# Substitutions in a minibinder against a Chloroflexota cytotoxin

The target is a cytotoxin from Chloroflexota.

Target sequence: MPIELTKRFIKQYARLPKAIQQKVDKALALLDTDFRHPGLRSHPIESAPGVIEAYVDRKYRMTFERHGDSLIMRNVDNHDDCLRQP

Starting binder sequence: SDDERFSAEGQLRYLEANLAKGDVDEFVFAGIFFFVNNVKSARRMRRLVNALEYAIEHGNVTEGERERLKELLEMAKKAHAEQAAAEAAAQ

In silico complex, binder last:
């Protein structure tokens, strides 16, 4: 399933610590293979219909939405800020 | 806008266009860094390597920008070699 990026996601990615960027890279590889992969712990966000949150690590999350045959990456940030602006 | 969407090809074309002009801002640097770490295509990575080499040699860039581009070029060359080897092994 093709992944498309938003400018917002790219900007947020660039400001992450390098260790977190590497974890995002691995999570994106899993998303590309199977967005339902158990390691992603993907779940809908109740306050943002159509938006899905995936696990990056203990502190960090990323959000995306499905649009046709593509996944559109929206945000990546610490958990609280990611939920505040999904 | 921040809602602007990029496929892998769209991202590469954007980077190539900006590198050809020497127009390298923080978003272009972030985009190159993301592309190098996340795009799994030897052919596309070769195109990025070529665009980086051109900007380093011919671009109207500052000394600081040139040094940052050289760092990204080394990462892109490594990524290209790894992806080219992986694709050859998959034949």

Every structure and binding outcome described here comes from computational prediction, and none has been measured.

## The binder's N-terminal loop and the target's strands

Is the R5Q variant a weaker or stronger partner for the target?

Weaker, the prediction suggests. In the starting binder, the loop residue Arg5 forms a salt bridge with target Glu4 and rests against target Ile72. Neutral glutamine keeps the Ile72 contact but loses the bridge, probably with nothing to compensate. The starting design remains the parent sequence, on which the next variant is built.

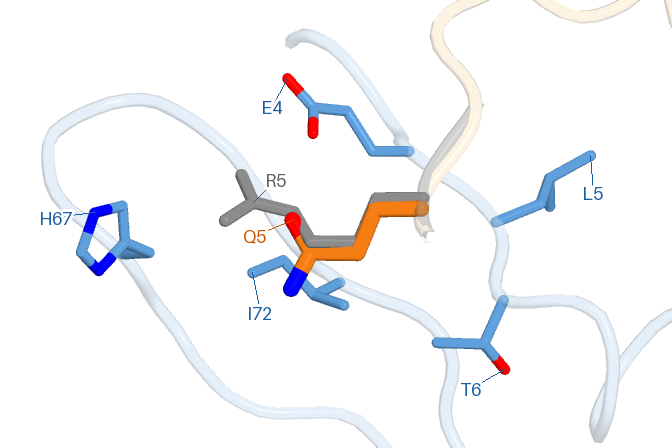
R5Q, with the old side chain in gray, the new one in orange, and target residues including Glu4 and Ile72 in blue. Dashes in these pictures mark polar contacts in a single prediction; the discussion ignores those that don't recur across predictions.

Is R5I a gain, a loss or a wash?

A predicted gain. Isoleucine also gives up the salt bridge, but it lies against both Glu4 and Ile72 on the target's strands. Since glutamine fares poorly, the likely explanation is that a branched hydrophobic side chain fits this surface well enough to outweigh the lost charge pair. R5I joins the parent sequence.

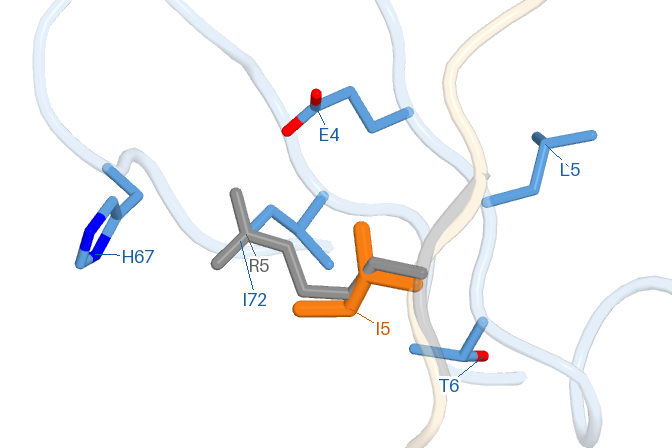
R5I beside target Glu4, Thr6 and Ile72.

## The binder's helices around target Ile10 and Tyr13

Is binding to the target worse or better with Q11L?

Far better, as modelled. Gln11, in the binder's first helix, only grazes target Leu5 and Ile10, whereas leucine settles against Ile10. Covering that hydrophobic side chain with another, in place of a polar amide, plausibly accounts for the improvement. The parent sequence now carries R5I+Q11L.

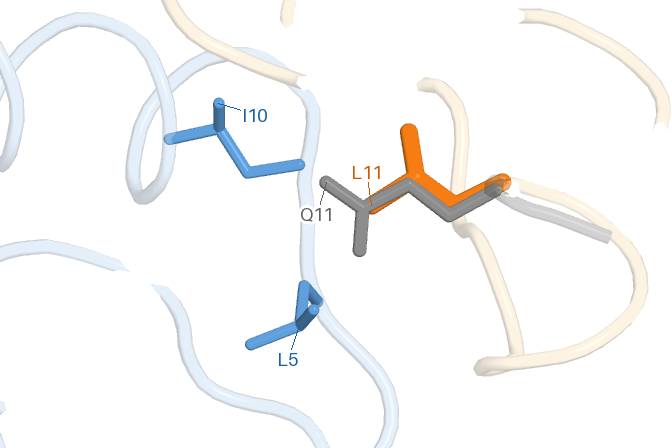
Q11L with target Leu5 and Ile10.

Does F34K affect how the binder binds the target?

It seems to: predicted binding weakens sharply. Phe34, in the binder's second helix, sits among target Leu5, Phe9, Ile10, Tyr13 and Leu28. With lysine there, the binder cannot be placed on the target with confidence, so its new contacts are unknown. Losing the ring and bringing a charge to such a hydrophobic patch are both likely to be costly. Phe34 stays.

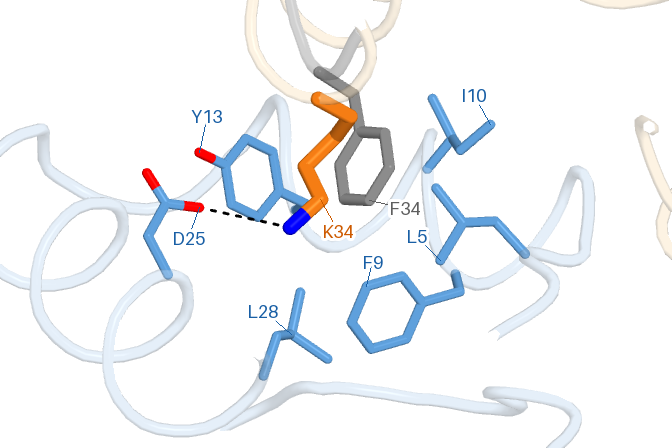
F34K among target Leu5, Phe9, Ile10, Tyr13 and Leu28.

How would you describe the impact of G31M on binding?

Negative, according to the prediction. Gly31 in the second helix makes only glancing contact with target Ile10. Methionine reaches that residue properly, but binder Leu11 loses its own contact with it. The two side chains may compete for the same space, and the parent sequence keeps glycine.

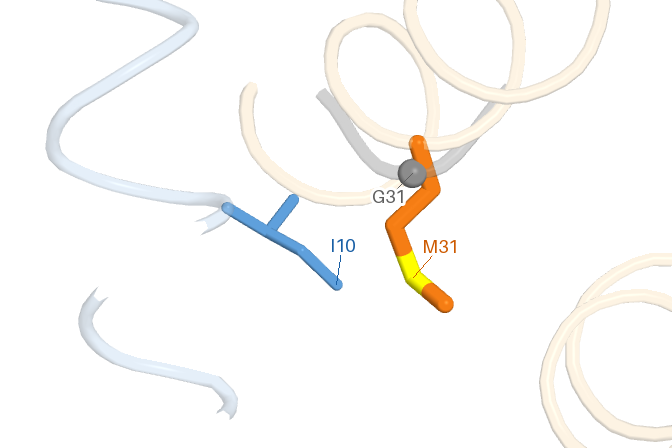
G31M next to target Ile10.

Could N37Q give the binder a tighter hold on the target?

No, the computed hold stays similar. Asn37 in the second helix forms a hydrogen bond with target Tyr13, while glutamine, one carbon longer, bonds to target Asp25 instead. One polar contact appears to be worth about as much as the other, and Asn37 is retained.

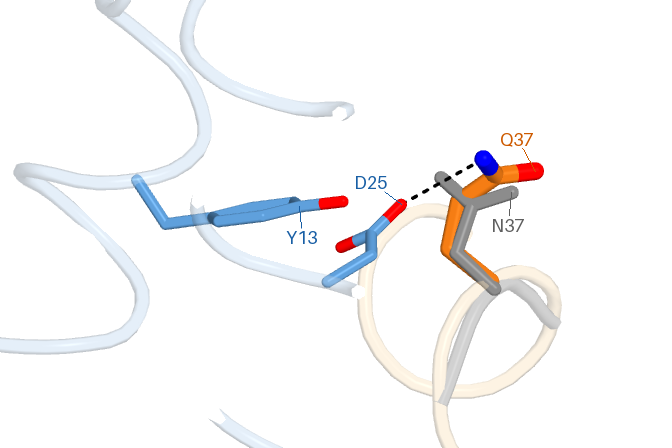
N37Q with target Tyr13 and Asp25.

## The loop's side chains and the binder's periphery

Does E4R make the binder a weaker or stronger partner?

Apparently neither, in the prediction. Binder Glu4 hydrogen-bonds to target Lys7 backbone to backbone, and arginine does the same, which may be why reversing the charge matters so little. Nearby, binder Asp2 loses its backbone bond to target Lys7 and binder Asp3 its salt bridge to target Arg8, with no evident net cost. The substitution is not kept.

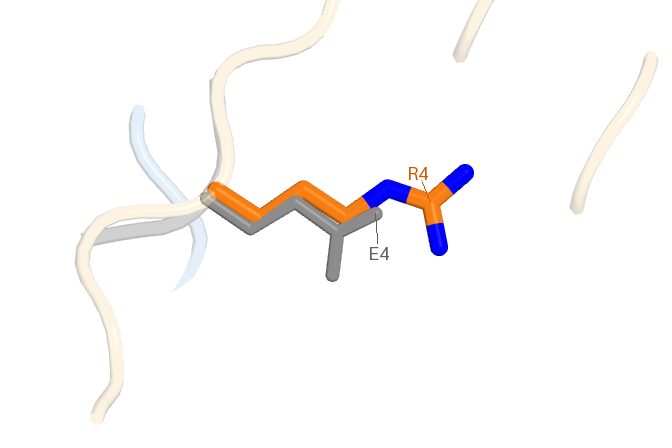
E4R on the binder, with no target residue close enough to be drawn.

And S7D: gain, loss or wash?

A wash, as computed. Ser7 in the binder's loop just brushes target Glu4, and aspartate puts a negative charge near that acidic side chain. Like charges repel, but no penalty shows, perhaps because water screens them. The parent sequence keeps serine.

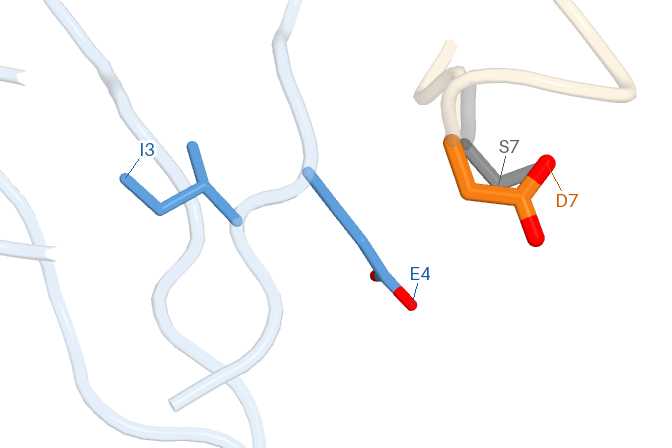
S7D near target Ile3 and Glu4.

Is binding worse or better with Q83N?

Neither; predicted binding is essentially unchanged. Position 83 lies in the binder's fourth helix, where neither glutamine nor the shorter asparagine makes a lasting contact with the target. Gln83 stays.

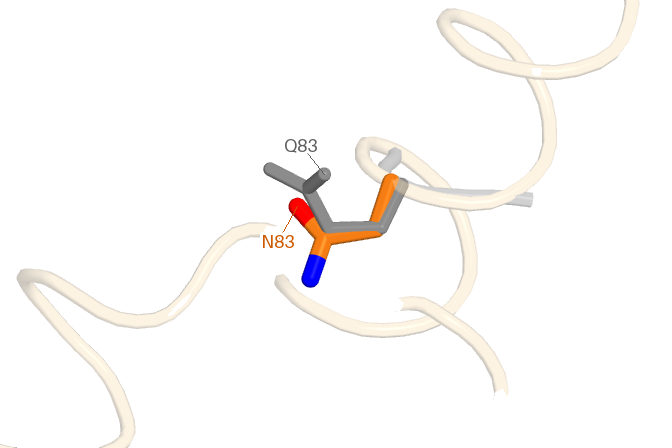
Q83N, with no target residue within drawing distance.

## The target's helices and the binder's helical body

Does F27V change how the binder holds the target?

It seems to: modelled binding becomes much weaker. Phe27 in the second helix lies across target Lys7, Ile10 and Lys11, and the smaller valine still meets both lysines but misses Ile10. The binder's loop adjusts too: its Glu4 gains packing and a salt bridge with target Lys7, Phe6 reaches target Ile10, and Asp3 loses its bridge to target Arg8. These shifts apparently cannot replace the broad cover of the ring, so Phe27 remains.

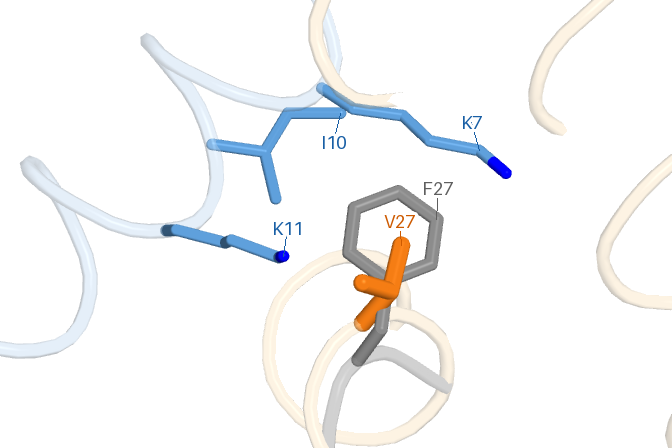
F27V against target Lys7, Ile10 and Lys11.

What impact does A55V have on binding?

A negligible one, the prediction suggests. Ala55 in the binder's third helix has no consistent contact with the target, and neither does valine. The extra bulk seems tolerated but offers the interface nothing, and it is not carried forward.

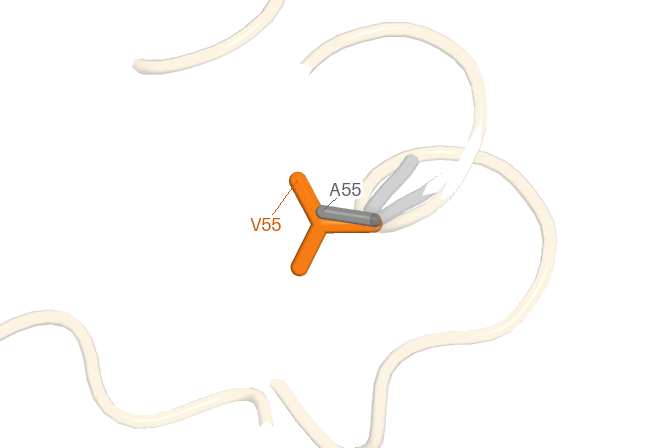
A55V, with no target residue near enough to show.

Could F33R tighten the binder's hold?

No, a looser hold is predicted. Phe33 in the second helix leans on target Tyr13 and Gln21, while arginine merely skims those two and target Lys18. A flexible, charged side chain is probably a poor replacement for a flat ring on this surface. The parent sequence keeps Phe33.

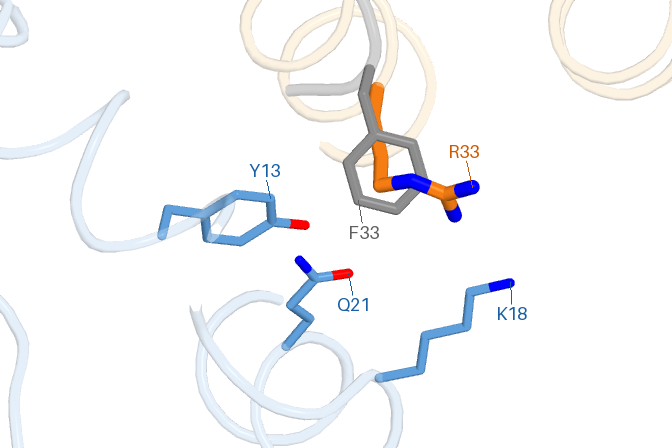
F33R with target Tyr13, Lys18 and Gln21.

Is the F33Y variant a weaker or stronger partner for the target?

Neither, as far as the prediction shows. Tyrosine preserves the ring's contacts with target Tyr13 and Gln21 and adds a hydrogen bond to Gln21. Set beside the arginine result, this suggests that the aromatic packing is what counts, while the new bond may only replace one to water. The variant is not adopted.

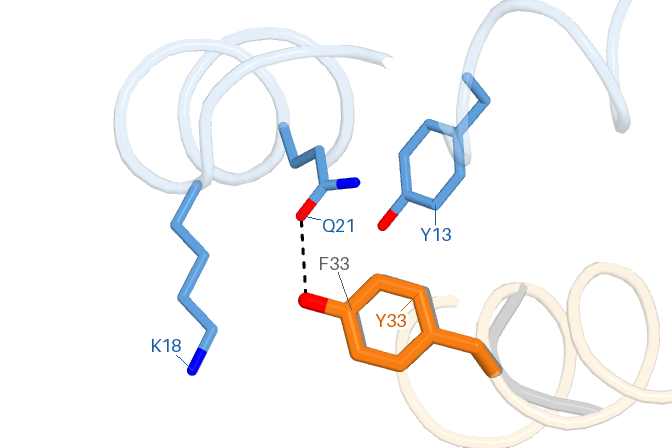
F33Y with target Tyr13, Lys18 and Gln21.

## Around target Leu5, Lys7 and Arg8

Does F6L come out as a gain, a loss or a wash?

A computed loss. Phe6 in the binder's loop makes a backbone hydrogen bond with target Leu5 and rests against target Lys7, and leucine does both as well. Binder Asp2 even gains contact with target Lys11, and binder Glu4 gains packing and a salt bridge with target Lys7. The contacts do not explain the loss, though the ring's shape may matter. Phe6 stays.

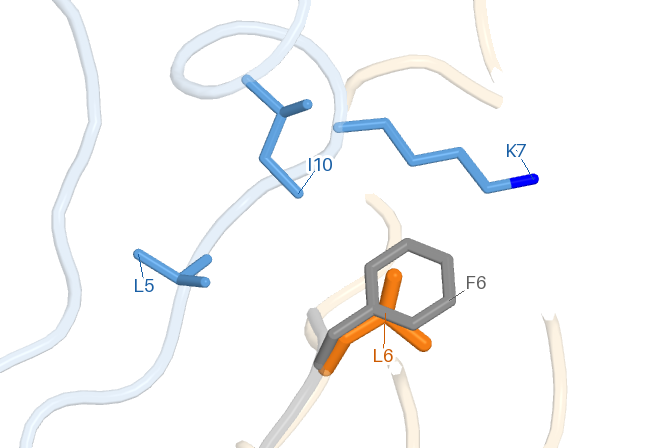
F6L beside target Leu5, Lys7 and Ile10.

Is the target bound worse or better with D3W?

Neither; the modelled binding is about the same. Asp3 in the binder's loop forms a salt bridge with target Arg8, whereas tryptophan spreads over target Thr6, Arg8 and Arg74. The added packing seems roughly to balance the lost charge pair, and the parent sequence keeps aspartate.

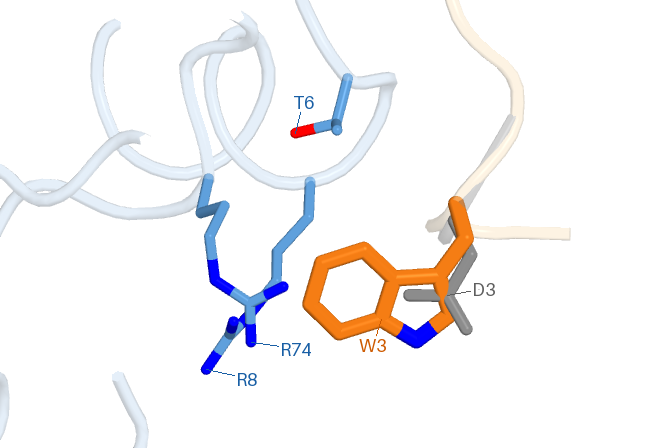
D3W with target Thr6, Arg8 and Arg74.

Does F6H have any effect on binding?

It appears to: predicted binding falls steeply. Histidine retains the backbone bond to target Leu5 but loses the packing against target Lys7, and binder Asp3 loses its bridge to target Arg8. A smaller, more polar ring is probably a poor match for the hydrocarbon stretch of the lysine side chain. The substitution is dropped.

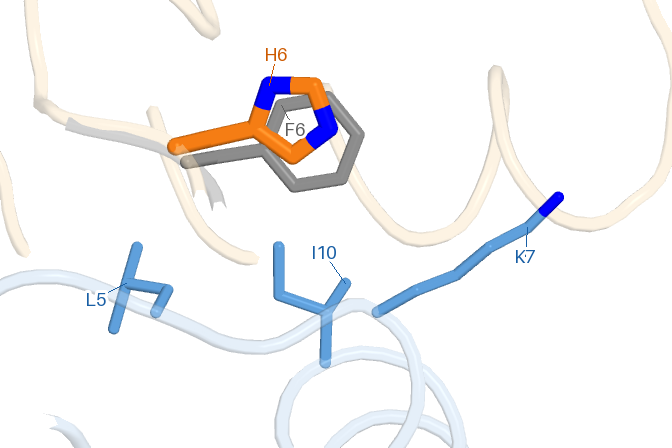
F6H beside target Leu5, Lys7 and Ile10.

How would you describe the effect of F34Y?

Negligible, going by the prediction. Tyrosine at this second-helix position keeps contact with target Leu5, Tyr13 and Leu28 but no longer with Phe9 or Ile10, while binder Asn38 gains a hydrogen bond to target Tyr13. Unlike lysine, it leaves an aromatic ring on the hydrophobic patch, which likely explains why it is tolerated. Phe34 is retained.

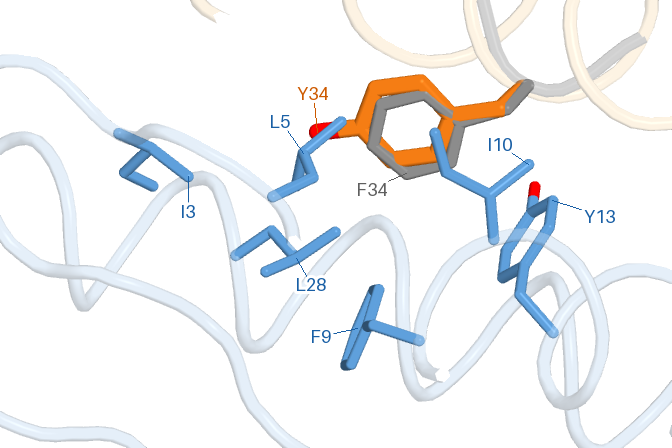
F34Y among target Leu5, Phe9, Ile10, Tyr13 and Leu28.

Could F6W give the binder a firmer hold on the target?

No, the expected hold is far looser. Tryptophan keeps both the backbone bond to target Leu5 and the contact with target Lys7. Binder Asp3 loses its bridge to target Arg8, but E4R and D3W lose it too without harm, so the contacts leave the drop unexplained. The larger ring may fit awkwardly in a space suited to phenylalanine, which stays.

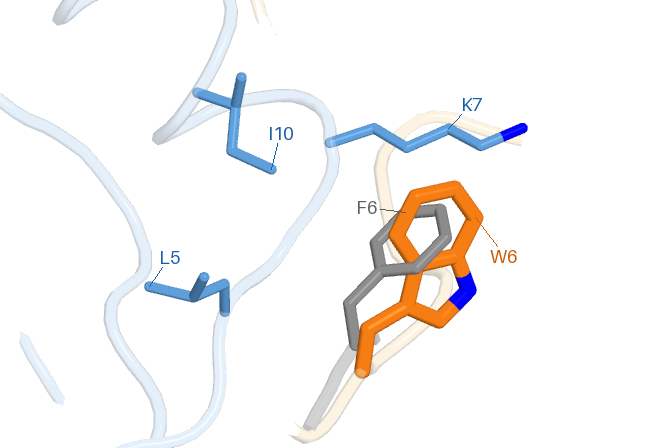
F6W beside target Leu5, Lys7 and Ile10.

## The interface as a whole

Which variant ranks highest overall?

It is R5I+Q11L, which is predicted to bind far better than the starting design and has a confidently modelled interface.

Its sequence: SDDEIFSAEGLLRYLEANLAKGDVDEFVFAGIFFFVNNVKSARRMRRLVNALEYAIEHGNVTEGERERLKELLEMAKKAHAEQAAAEAAAQ

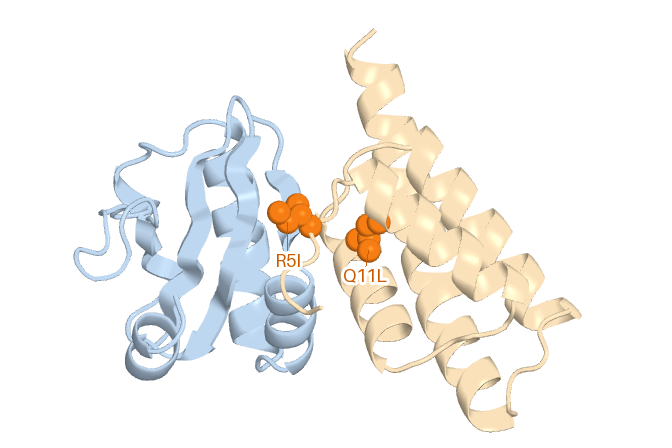
The whole complex, with the target in pale blue, the binder in pale orange and the substituted side chains Ile5 and Leu11 as orange spheres.

What does this target want from a binder?

The predictions favor hydrophobic cover over target Leu5, Ile10, Tyr13 and their neighbors. On the binder's helices, that means leucine at position 11, phenylalanine at 27, and phenylalanine or tyrosine at 33 and 34, with Gly31 apparently leaving room for Leu11. Binder Asn37 and Asn38 add hydrogen bonds to target Tyr13 and Asp25, and glutamine serves about equally at 37.

In the binder's loop, the favored design uses the backbone of Asp2, Glu4 and Phe6 to hydrogen-bond along the target's stretch from Leu5 to Arg8. Isoleucine is preferred to arginine or glutamine at binder position 5, and phenylalanine to leucine, histidine or tryptophan at 6. The substitutions tried at binder positions 3, 4, 7, 55 and 83 make little difference.

The predictions argue against a positive charge in place of the binder's rings at 33 or 34, a small side chain such as valine at 27, a bulky one such as methionine at 31, and changes to the size or polarity of Phe6.